# Reshaping a minibinder against a cyclophilin-like domain

The surface this binder covers belongs to a cyclophilin TM1367-like domain-containing protein. It offers aromatic side chains on β-strands, a short helical turn, and loops bearing both nonpolar and charged groups. The 68-residue minibinder meets it with its second and third helices and the loop between them.

Target sequence: MKIRIIIGNIVMDAELNDSPTSEKIVEALPLETFFSTWGDEIYFSVPVKSVLDETAQQEVQIGDLGYWPSGNAFCVFFGPTPVSTGGKIIPASPVNIIGKVIGDATLFKKVMGERTVRVECSR

Starting binder: QSPEELFEEVAREAEEAGERLGPEAAQVLRDLVGKPGAVFDYLDEEDARALVRDLRAVAERIIERFSQ

Predicted starting complex, target first:
């Protein structure tokens, strides 16, 4: 399932997987809300309640999209978080992997000073 | 006890631990405590308590890491 993640002048294509969490997120699109950063992670609230499933990871990769059950949040990882170590990217607590950025996720570093994110389905 | 009161307890414990463990640990703990701010107001009371319990558990693992 193709989506776009839009912050400031960055429009990033991404693909959601077919997990139950991803299906719920697609049903909630389009979304526009305030985001926060946590190291090289952008995250924001979504109107989706889900539990950890078999996609859950304690380590993620650059470009991974996550769902953080503790915060009901959509996460975009593009570099180290404050708790990352050993060259690994570690979220605060385990996240469901819901998809991946198509392209260079490190471009999100350029727009961390913006305030809002929009997520919408791609055609 | 309200989720806000529970969160204040966790924040206080993290600050005290950071003072004992040094500036690197203190910064990691401050960053952790700052993370809920974007999502906390969107959670109902039960989910907010669960978030605070999760943060406490994460803080304890960080403290253990810097204590070794």
């Amino acid at each position: 399932m193709k989506i776009r993640i839009i912050i400031g002048n960055i429009v990033m294509d991404a693909e959601l997987n077919d997990s139950p969490t991803s299906e719920k997120i697609v049903e909630a699109l389009p979304l526009e809300t305030f985001f926060s950063t946590w190291g090289d992670e952008i995250y924001f609230s979504v109107p989706v309640k889900s539990v950890l499933d078999e996609t859950a990871q304690q380590e993620v990769q650059i470009g991974d999209l996550g769902y953080w059950p503790s915060g009901n949040a959509f996460c975009v990882f593009f570099g180290p978080t404050p708790v990352s170590t050993g060259g690994k990217i570690i979220p605060a607590s385990p996240v469901n992997i819901i998809g991946k950025v198509i392209g260079d996720a490190t471009l999100f570093k350029k727009v961390m000073g913006e305030r809002t994110v929009r997520v919408e389905c791609s055609r | 006890q309200s989720p806000e009161e529970l969160f204040e307890e966790v924040a206080r414990e993290a600050e005290e631990a950071g003072e004992r463990l040094g500036p690197e640990a203190a910064q990691v703990l401050r960053d952790l405590v700052g993370k809920p701010g974007a999502v906390f107001d969107y959670l109902d009371e039960e989910d907010a308590r669960a978030l605070v319990r999760d943060l406490r558990a994460v803080a304890e693992r960080i403290i253990e890491r810097f204590s070794q």

Every structure here is a model, and every verdict on binding is a prediction drawn from it, not a measurement. Each round changes the baseline, the best design so far. Changes always refer to the binder.

## Round 1: D31W, K35V and R65M

Can nonpolar side chains replace these charged ones?

Result: The calculation strongly disfavors the variant, which has no reliable placement. In the baseline, binder Lys35 lies against target Trp38, Tyr43, Trp68 and Ala92 and forms a salt bridge with Glu41. Valine has neither that reach nor that charge. Binder Asp31 touches target Pro82, and Arg65 hydrogen-bonds to the target's Val83 backbone, so any of the changes could contribute.

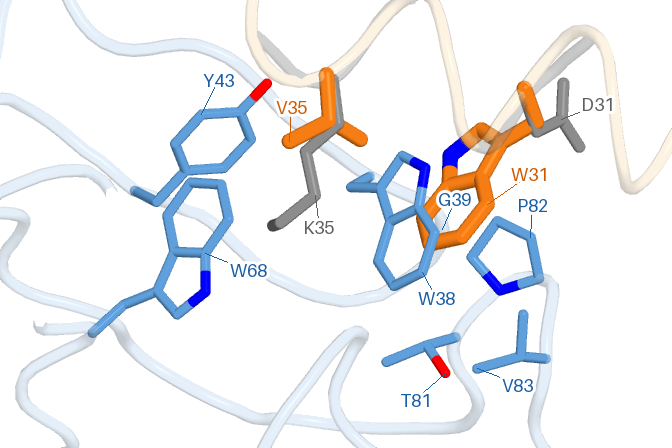
K35V and D31W, overlaid on the earlier pose near target Trp38, Tyr43 and Pro82, with old side chains gray, new ones orange and target residues blue. Only one of the repeated predictions is pictured each time, with dashes for its possible hydrogen bonds; only those that persist from model to model count as bonds in the text.

## Round 2: L43Q and D47Y

What happens with a polar residue in the loop and an aromatic one just beyond it?

Result: Predicted binding is greatly reduced, and the pose becomes uncertain. Binder Leu43 had rested on target Gly71 and Asn72, while Asp47 paired with target Lys49. Glutamine is less hydrophobic and tyrosine cannot form that salt bridge, so either may loosen this edge.

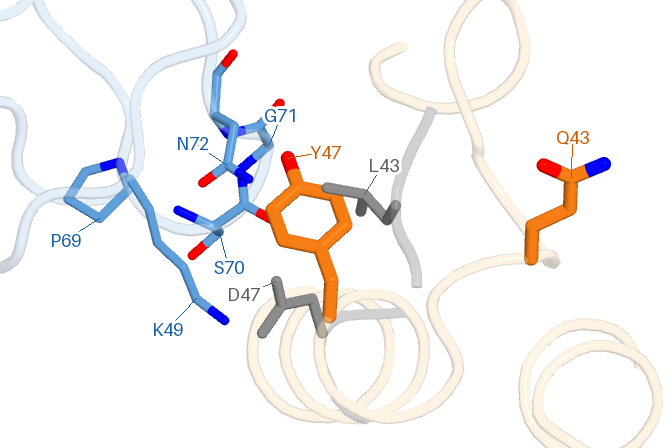
D47Y and L43Q, overlaid on the earlier pose near target Lys49, Gly71 and Asn72.

## Round 3: K35L, A38N and Y42H

How does helix 2 respond to changes along its contact face?

Result: The modelled interface deteriorates sharply, leaving no trustworthy pose. Leucine keeps some of binder Lys35's hydrocarbon character but cannot pair with target Glu41. Binder Ala38 had touched target Tyr43, and Tyr42 had touched target Ser45. Their shares of the loss cannot be separated.

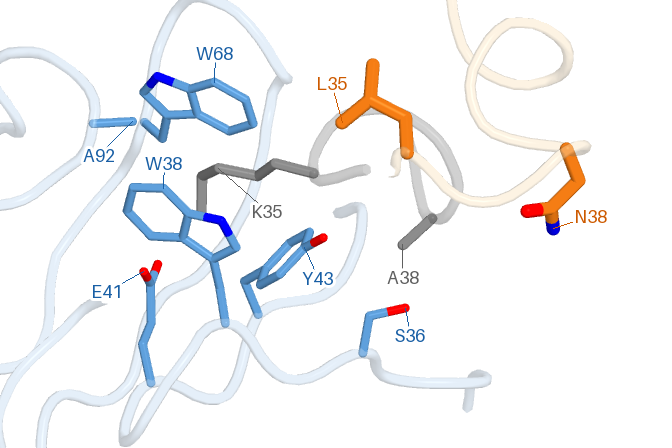
K35L and A38N, overlaid on the earlier pose near target Glu41 and Tyr43.

## Round 4: V39L, L43R and L51F

Do larger side chains suit the region around target Gly71?

Result: This set is heavily disfavored by the calculation and finds no dependable placement. Binder Val39 and Leu43 both met target Gly71, and Leu51 lay against target Trp68 and Ser70. Glycine lets a partner approach closely, so extra bulk may crowd this area.

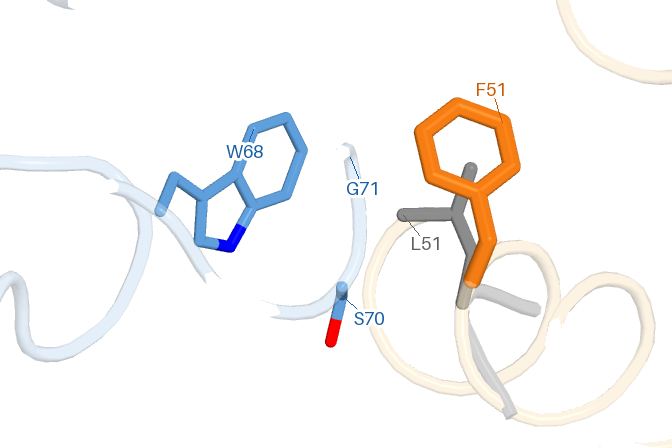
L51F beside target Trp68, Ser70 and Gly71.

## Round 5: A38P, Y42R and D54E

What do a proline and an arginine in helix 2, plus a longer acid in helix 3, do?

Result: Predicted binding is greatly improved, and the variant becomes the baseline. Binder Pro38 keeps alanine's contact with target Tyr43 and adds Ser36. Arg42 touches target Ser45, as tyrosine did. Glu54 retains the hydrogen bonds to target Ser70 and Ser93 but now leans on Ser93. Contacts with target Ala92 and Val83 are lost elsewhere, so the contacts do not readily explain the gain.

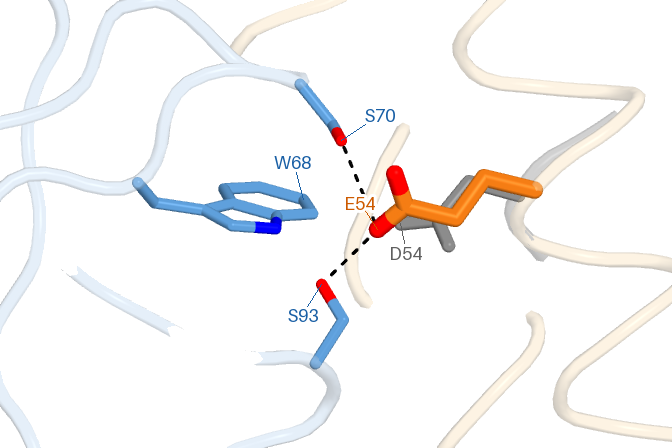
D54E beside target Trp68, Ser70 and Ser93.

## Round 6: P36Y and E54D

How does tyrosine at position 36 fare alongside a return to Asp54?

Result: The modelled interface improves, and both changes carry forward. Binder Pro36 had no steady contact, whereas Tyr36 meets target Trp68, plausibly a good aromatic pairing. Asp54 holds the same serine hydrogen bonds and settles back against target Ser70. Binder Lys35 and Val58 gain contact with target Ala92 and Val39 with target Trp68, although Pro38 draws away.

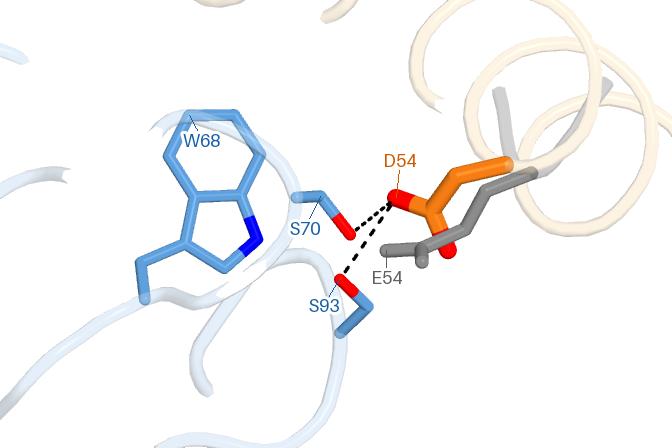
E54D beside target Trp68, Ser70 and Ser93.

## Round 7: P38A and L51H

What follows from restoring Ala38 and placing histidine at position 51?

Result: The calculation favors this pair, making it the new baseline. Binder Ala38 sits against target Tyr43, which proline was only grazing. His51 preserves leucine's contacts with target Trp68 and Ser70 and adds hydrogen bonds to Ser70, including its backbone. A polar ring seems suited to this mixed site. Binder Asp44 also gains a salt bridge to target Lys49, and Asp47 a hydrogen bond to target Asn72.

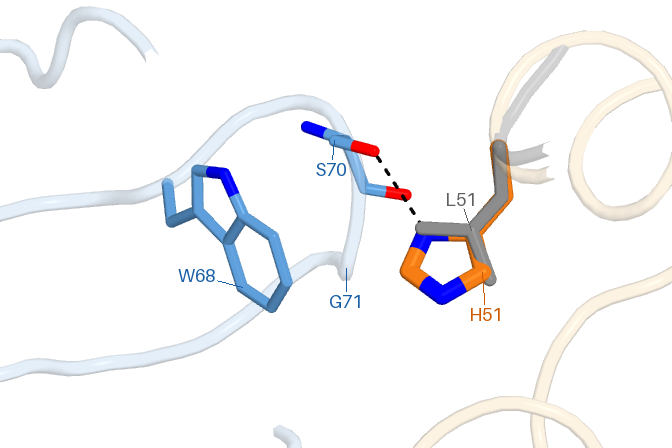
L51H beside target Trp68, Ser70 and Gly71.

## Round 8: K35E and D44E

Can position 35 reverse its charge while the loop's acid lengthens?

Result: Predicted binding falls steeply. Binder Glu35 still touches target Trp38 and Tyr43 but loses Trp68, Ala92, the backbone hydrogen bond to Tyr43 and the salt bridge to Glu41, which probably now repels it. Glu44 also gives up aspartate's pairing with target Lys49.

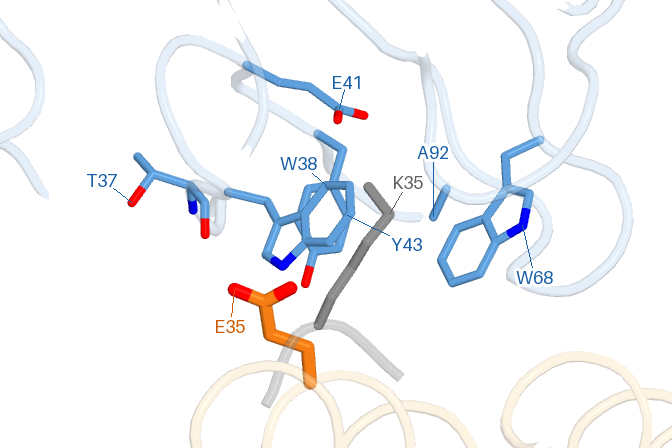
K35E among target Trp38, Glu41, Tyr43 and Trp68.

## Round 9: D47S and I62V

Does shortening side chains on helix 3 matter?

Result: Predicted binding is essentially unchanged, so the baseline stays. Binder Ser47 hydrogen-bonds to target Lys49, replacing aspartate's salt bridge and its bond to target Asn72. Val62 only brushes target Val83, which isoleucine reached. Neither original side chain appears essential.

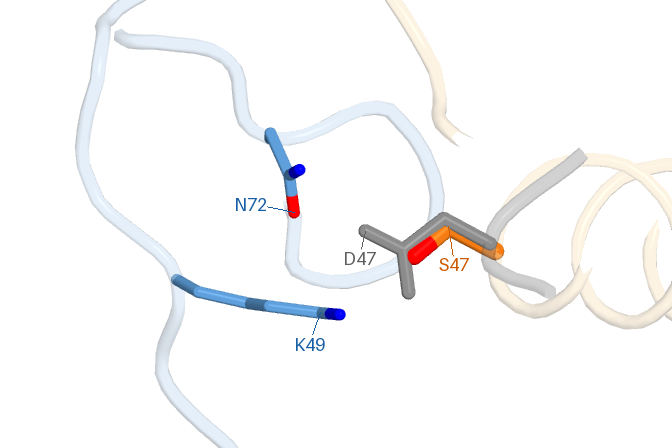
D47S beside target Lys49 and Asn72.

## Round 10: Y36P, A38G and H51L

What if positions 36 and 51 revert while position 38 loses its methyl group?

Result: The modelled interface deteriorates badly. Binder Pro36 loses tyrosine's contact with target Trp68, and Gly38 loses alanine's with target Tyr43. Leu51 still touches target Trp68 and Ser70, but without the hydrogen bonds. Proline and glycine may also unsettle helix 2.

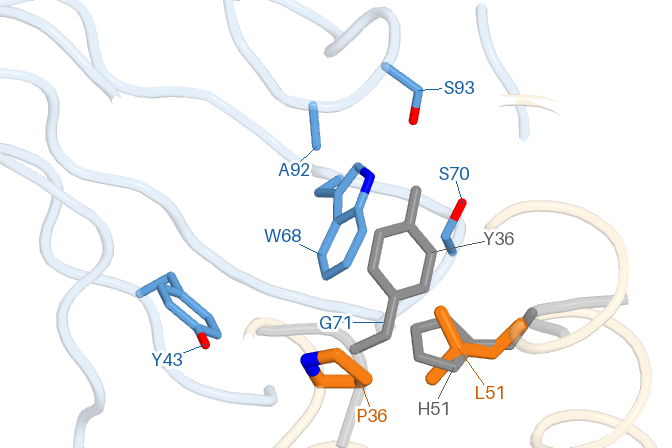
H51L and Y36P near target Tyr43, Trp68 and Ser70.

## Round 11: L32Q and L43K

Can hydrogen-bonding side chains stand in for these leucines?

Result: The calculation disfavors them by a wide margin. Binder Gln32 leaves target Trp38 and bonds to the Ala92 backbone. Lys43 leaves target Gly71 and Asn72 and bonds to the Ser70 backbone. Meanwhile, binder Lys35 loses its backbone bond to target Tyr43, and Ala38 and Val39 lift off that ring. The new bonds seem poor compensation for a shifted helix.

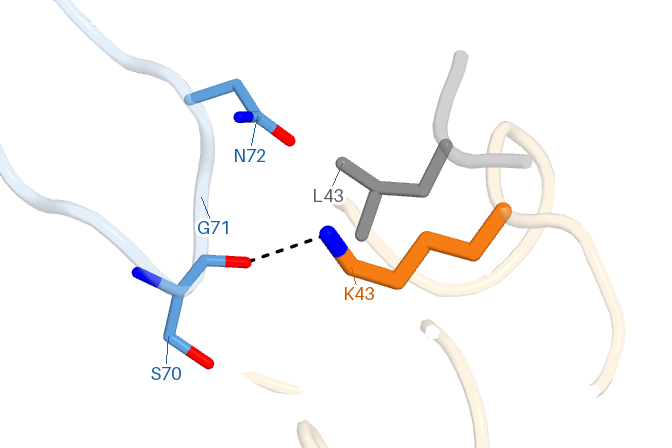
L43K beside target Ser70, Gly71 and Asn72.

## Round 12: L32Q, Y36L and R42V

How does Gln32 fare with aliphatic residues at positions 36 and 42?

Result: Predicted binding is much reduced, and the binder cannot be placed reliably. Binder Leu32, Tyr36 and Arg42 had touched target Trp38, Trp68 and Ser45, respectively. Altering the partners of both tryptophans at once may be the cost.

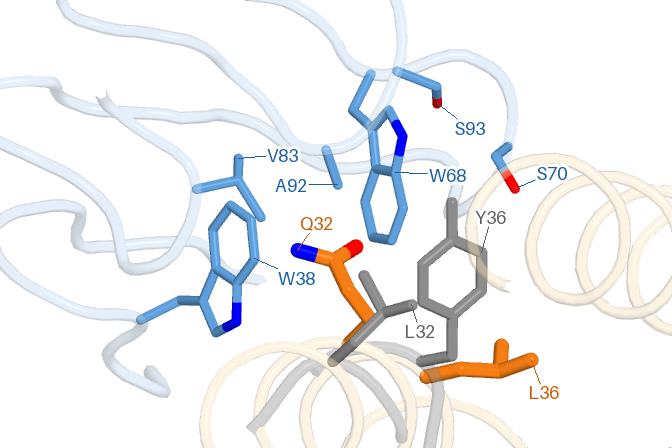
L32Q and Y36L, overlaid on the earlier pose near target Trp38, Trp68 and Ala92.

## Round 13: L32F and A38V

What if positions 32 and 38 stay nonpolar but grow?

Result: The modelled interface gets much worse. Binder Phe32 meets target Val83 and Ala92 instead of Trp38. Val38 still touches target Tyr43, but binder Lys35 loses its backbone bond to that residue, and Arg42 leaves target Ser45. The added bulk probably displaces helix 2.

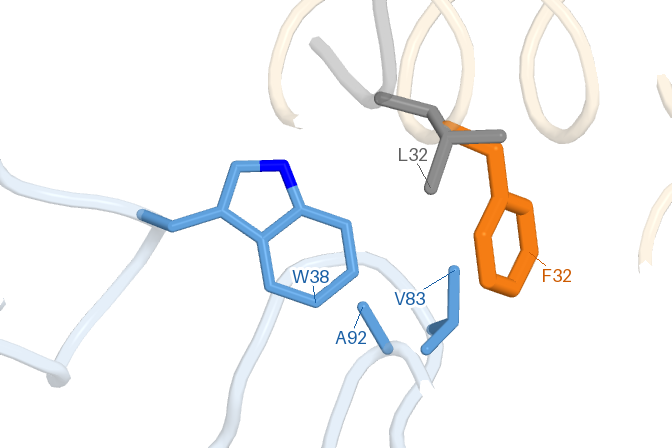
L32F near target Trp38, Val83 and Ala92.

## Round 14: R42D and H51L

What does an acid at position 42 do when leucine returns to position 51?

Result: The calculation shows no clear preference, and the baseline is kept. Binder Asp42 keeps arginine's contact with target Ser45 and adds a hydrogen bond. Leu51 touches target Trp68 and Ser70 but lacks histidine's hydrogen bonds. The effects may offset each other, or both may be small. Either way, H51L alone seems unlikely to explain round 10.

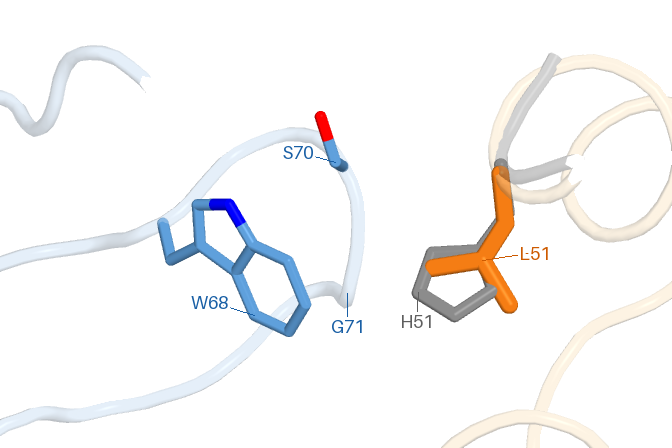
H51L beside target Trp68, Ser70 and Gly71.

## Round 15: D31T, L43R and D47Y

How do threonine, arginine and tyrosine serve at the edges of the interface?

Result: Predicted binding drops sharply. None of the new residues holds a steady contact. Position 31 loses target Trp38 and Pro82, position 43 loses target Gly71 and Asn72, and position 47 loses target Lys49 and Asn72. Serine was tolerated at 47, so the missing salt bridge alone is an unlikely cause.

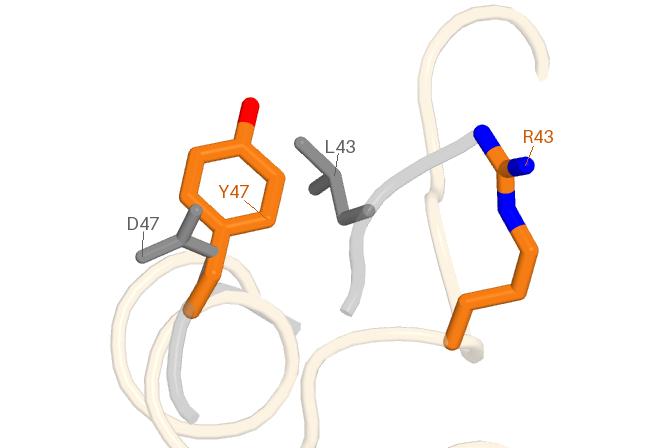
D47Y and L43R, with the old binder overlaid on the new pose and no target residue near enough to draw.

## Round 16: K35I and L43F

Can a branched residue at 35 and a ring at 43 do the work of lysine and leucine?

Result: The variant is strongly disfavored by the calculation, with no credible pose. Binder Ile35 cannot reproduce lysine's reach across the target's aromatic rings to Glu41. Phe43 stays hydrophobic but may fit target Gly71 and Asn72 less well than leucine did.

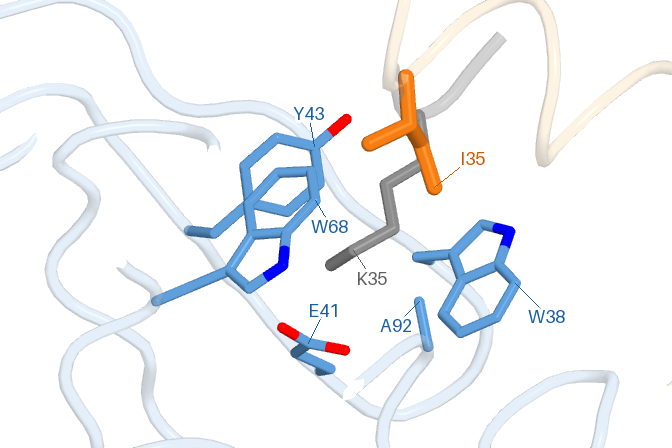
K35I among target Trp38, Glu41, Tyr43 and Trp68.

## Round 17: E15L and G34R

What comes of changing residues that make little target contact?

Result: The modelled interface is about as good as before, and the baseline stands. Position 15, on helix 1, has no steady contact as either residue. Binder Gly34 only skimmed target Tyr43, while Arg34 hydrogen-bonds to the target's Thr37 backbone. Such a peripheral bond may offer little over bonding to water.

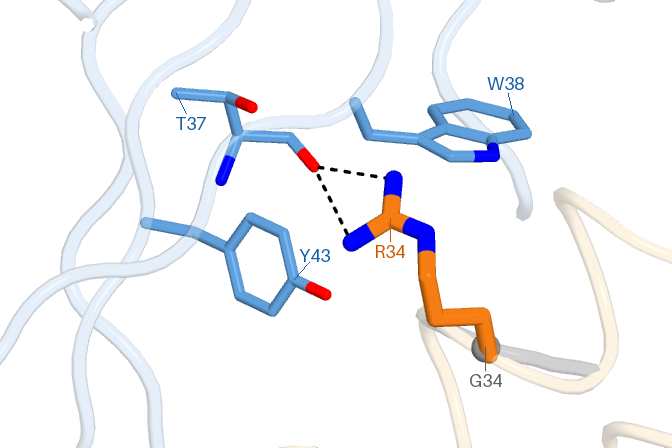
G34R near target Thr37, Trp38 and Tyr43.

## Round 18: R42S and R65Q

Can neutral polar residues replace these arginines?

Result: Predicted binding holds roughly level, so neither change is kept. Binder Ser42 hydrogen-bonds to target Ser45, which arginine rested against. Gln65 loses the bond to the target's Val83 backbone. Neither positive charge seems necessary.

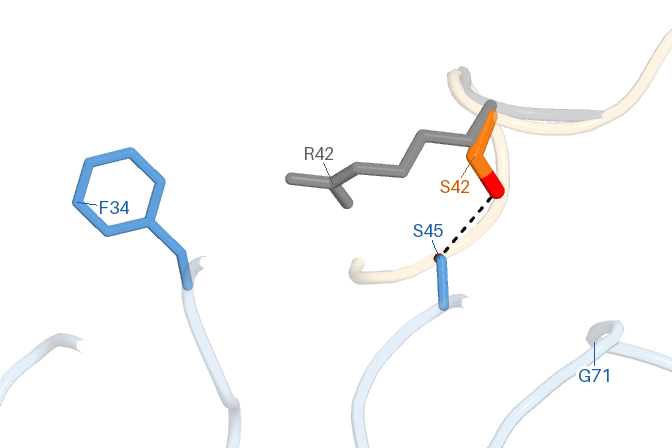
R42S near target Phe34, Ser45 and Gly71.

## The final design

The best design comes from round 7 and differs from the start by P36Y, Y42R and L51H. Its modelled interface is confidently placed and greatly improved over the starting one.

Final binder: QSPEELFEEVAREAEEAGERLGPEAAQVLRDLVGKYGAVFDRLDEEDARAHVRDLRAVAERIIERFSQ

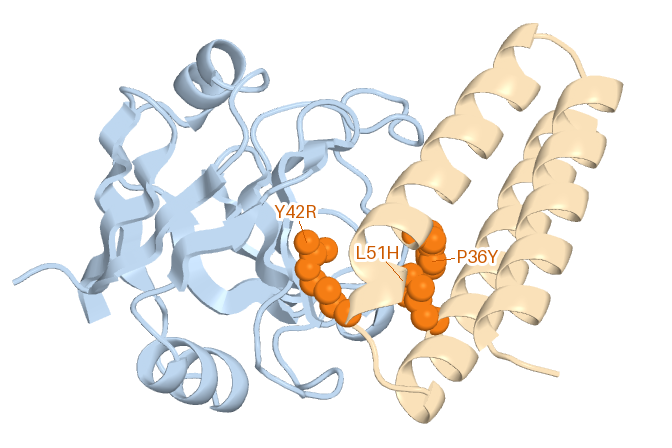
The final complex, with the target pale blue, the binder pale orange and side chains that differ from the start as orange spheres.

## What this target wants

Changes always came in groups, so preferences at single positions are inferences.

At the center, the predictions favor binder Lys35, whose long chain crosses target Trp38, Tyr43 and Trp68 and whose charge meets Glu41. Around it they favor Leu32 against target Trp38, aromatic Tyr36 against Trp68, and compact Ala38 and Val39 against Tyr43. Binder Asp31 sits by target Trp38 and Pro82.

Near the target's helical turn, they favor binder Leu43 over Gly71 and Asn72, and an acid at 54 bonding to target Ser70 and Ser93. Histidine at 51 combines contact with hydrogen bonding, though leucine can serve. Binder Asp44 and Asp47 complement target Lys49.

There appears to be latitude at binder positions 15, 34, 42, 62 and 65, and serine is tolerated at 47. The predictions argue against replacing Lys35, Leu43 or Leu32, since every variant that did so fared far worse, and against added bulk or new polar bonds that shift helix 2 off target Tyr43.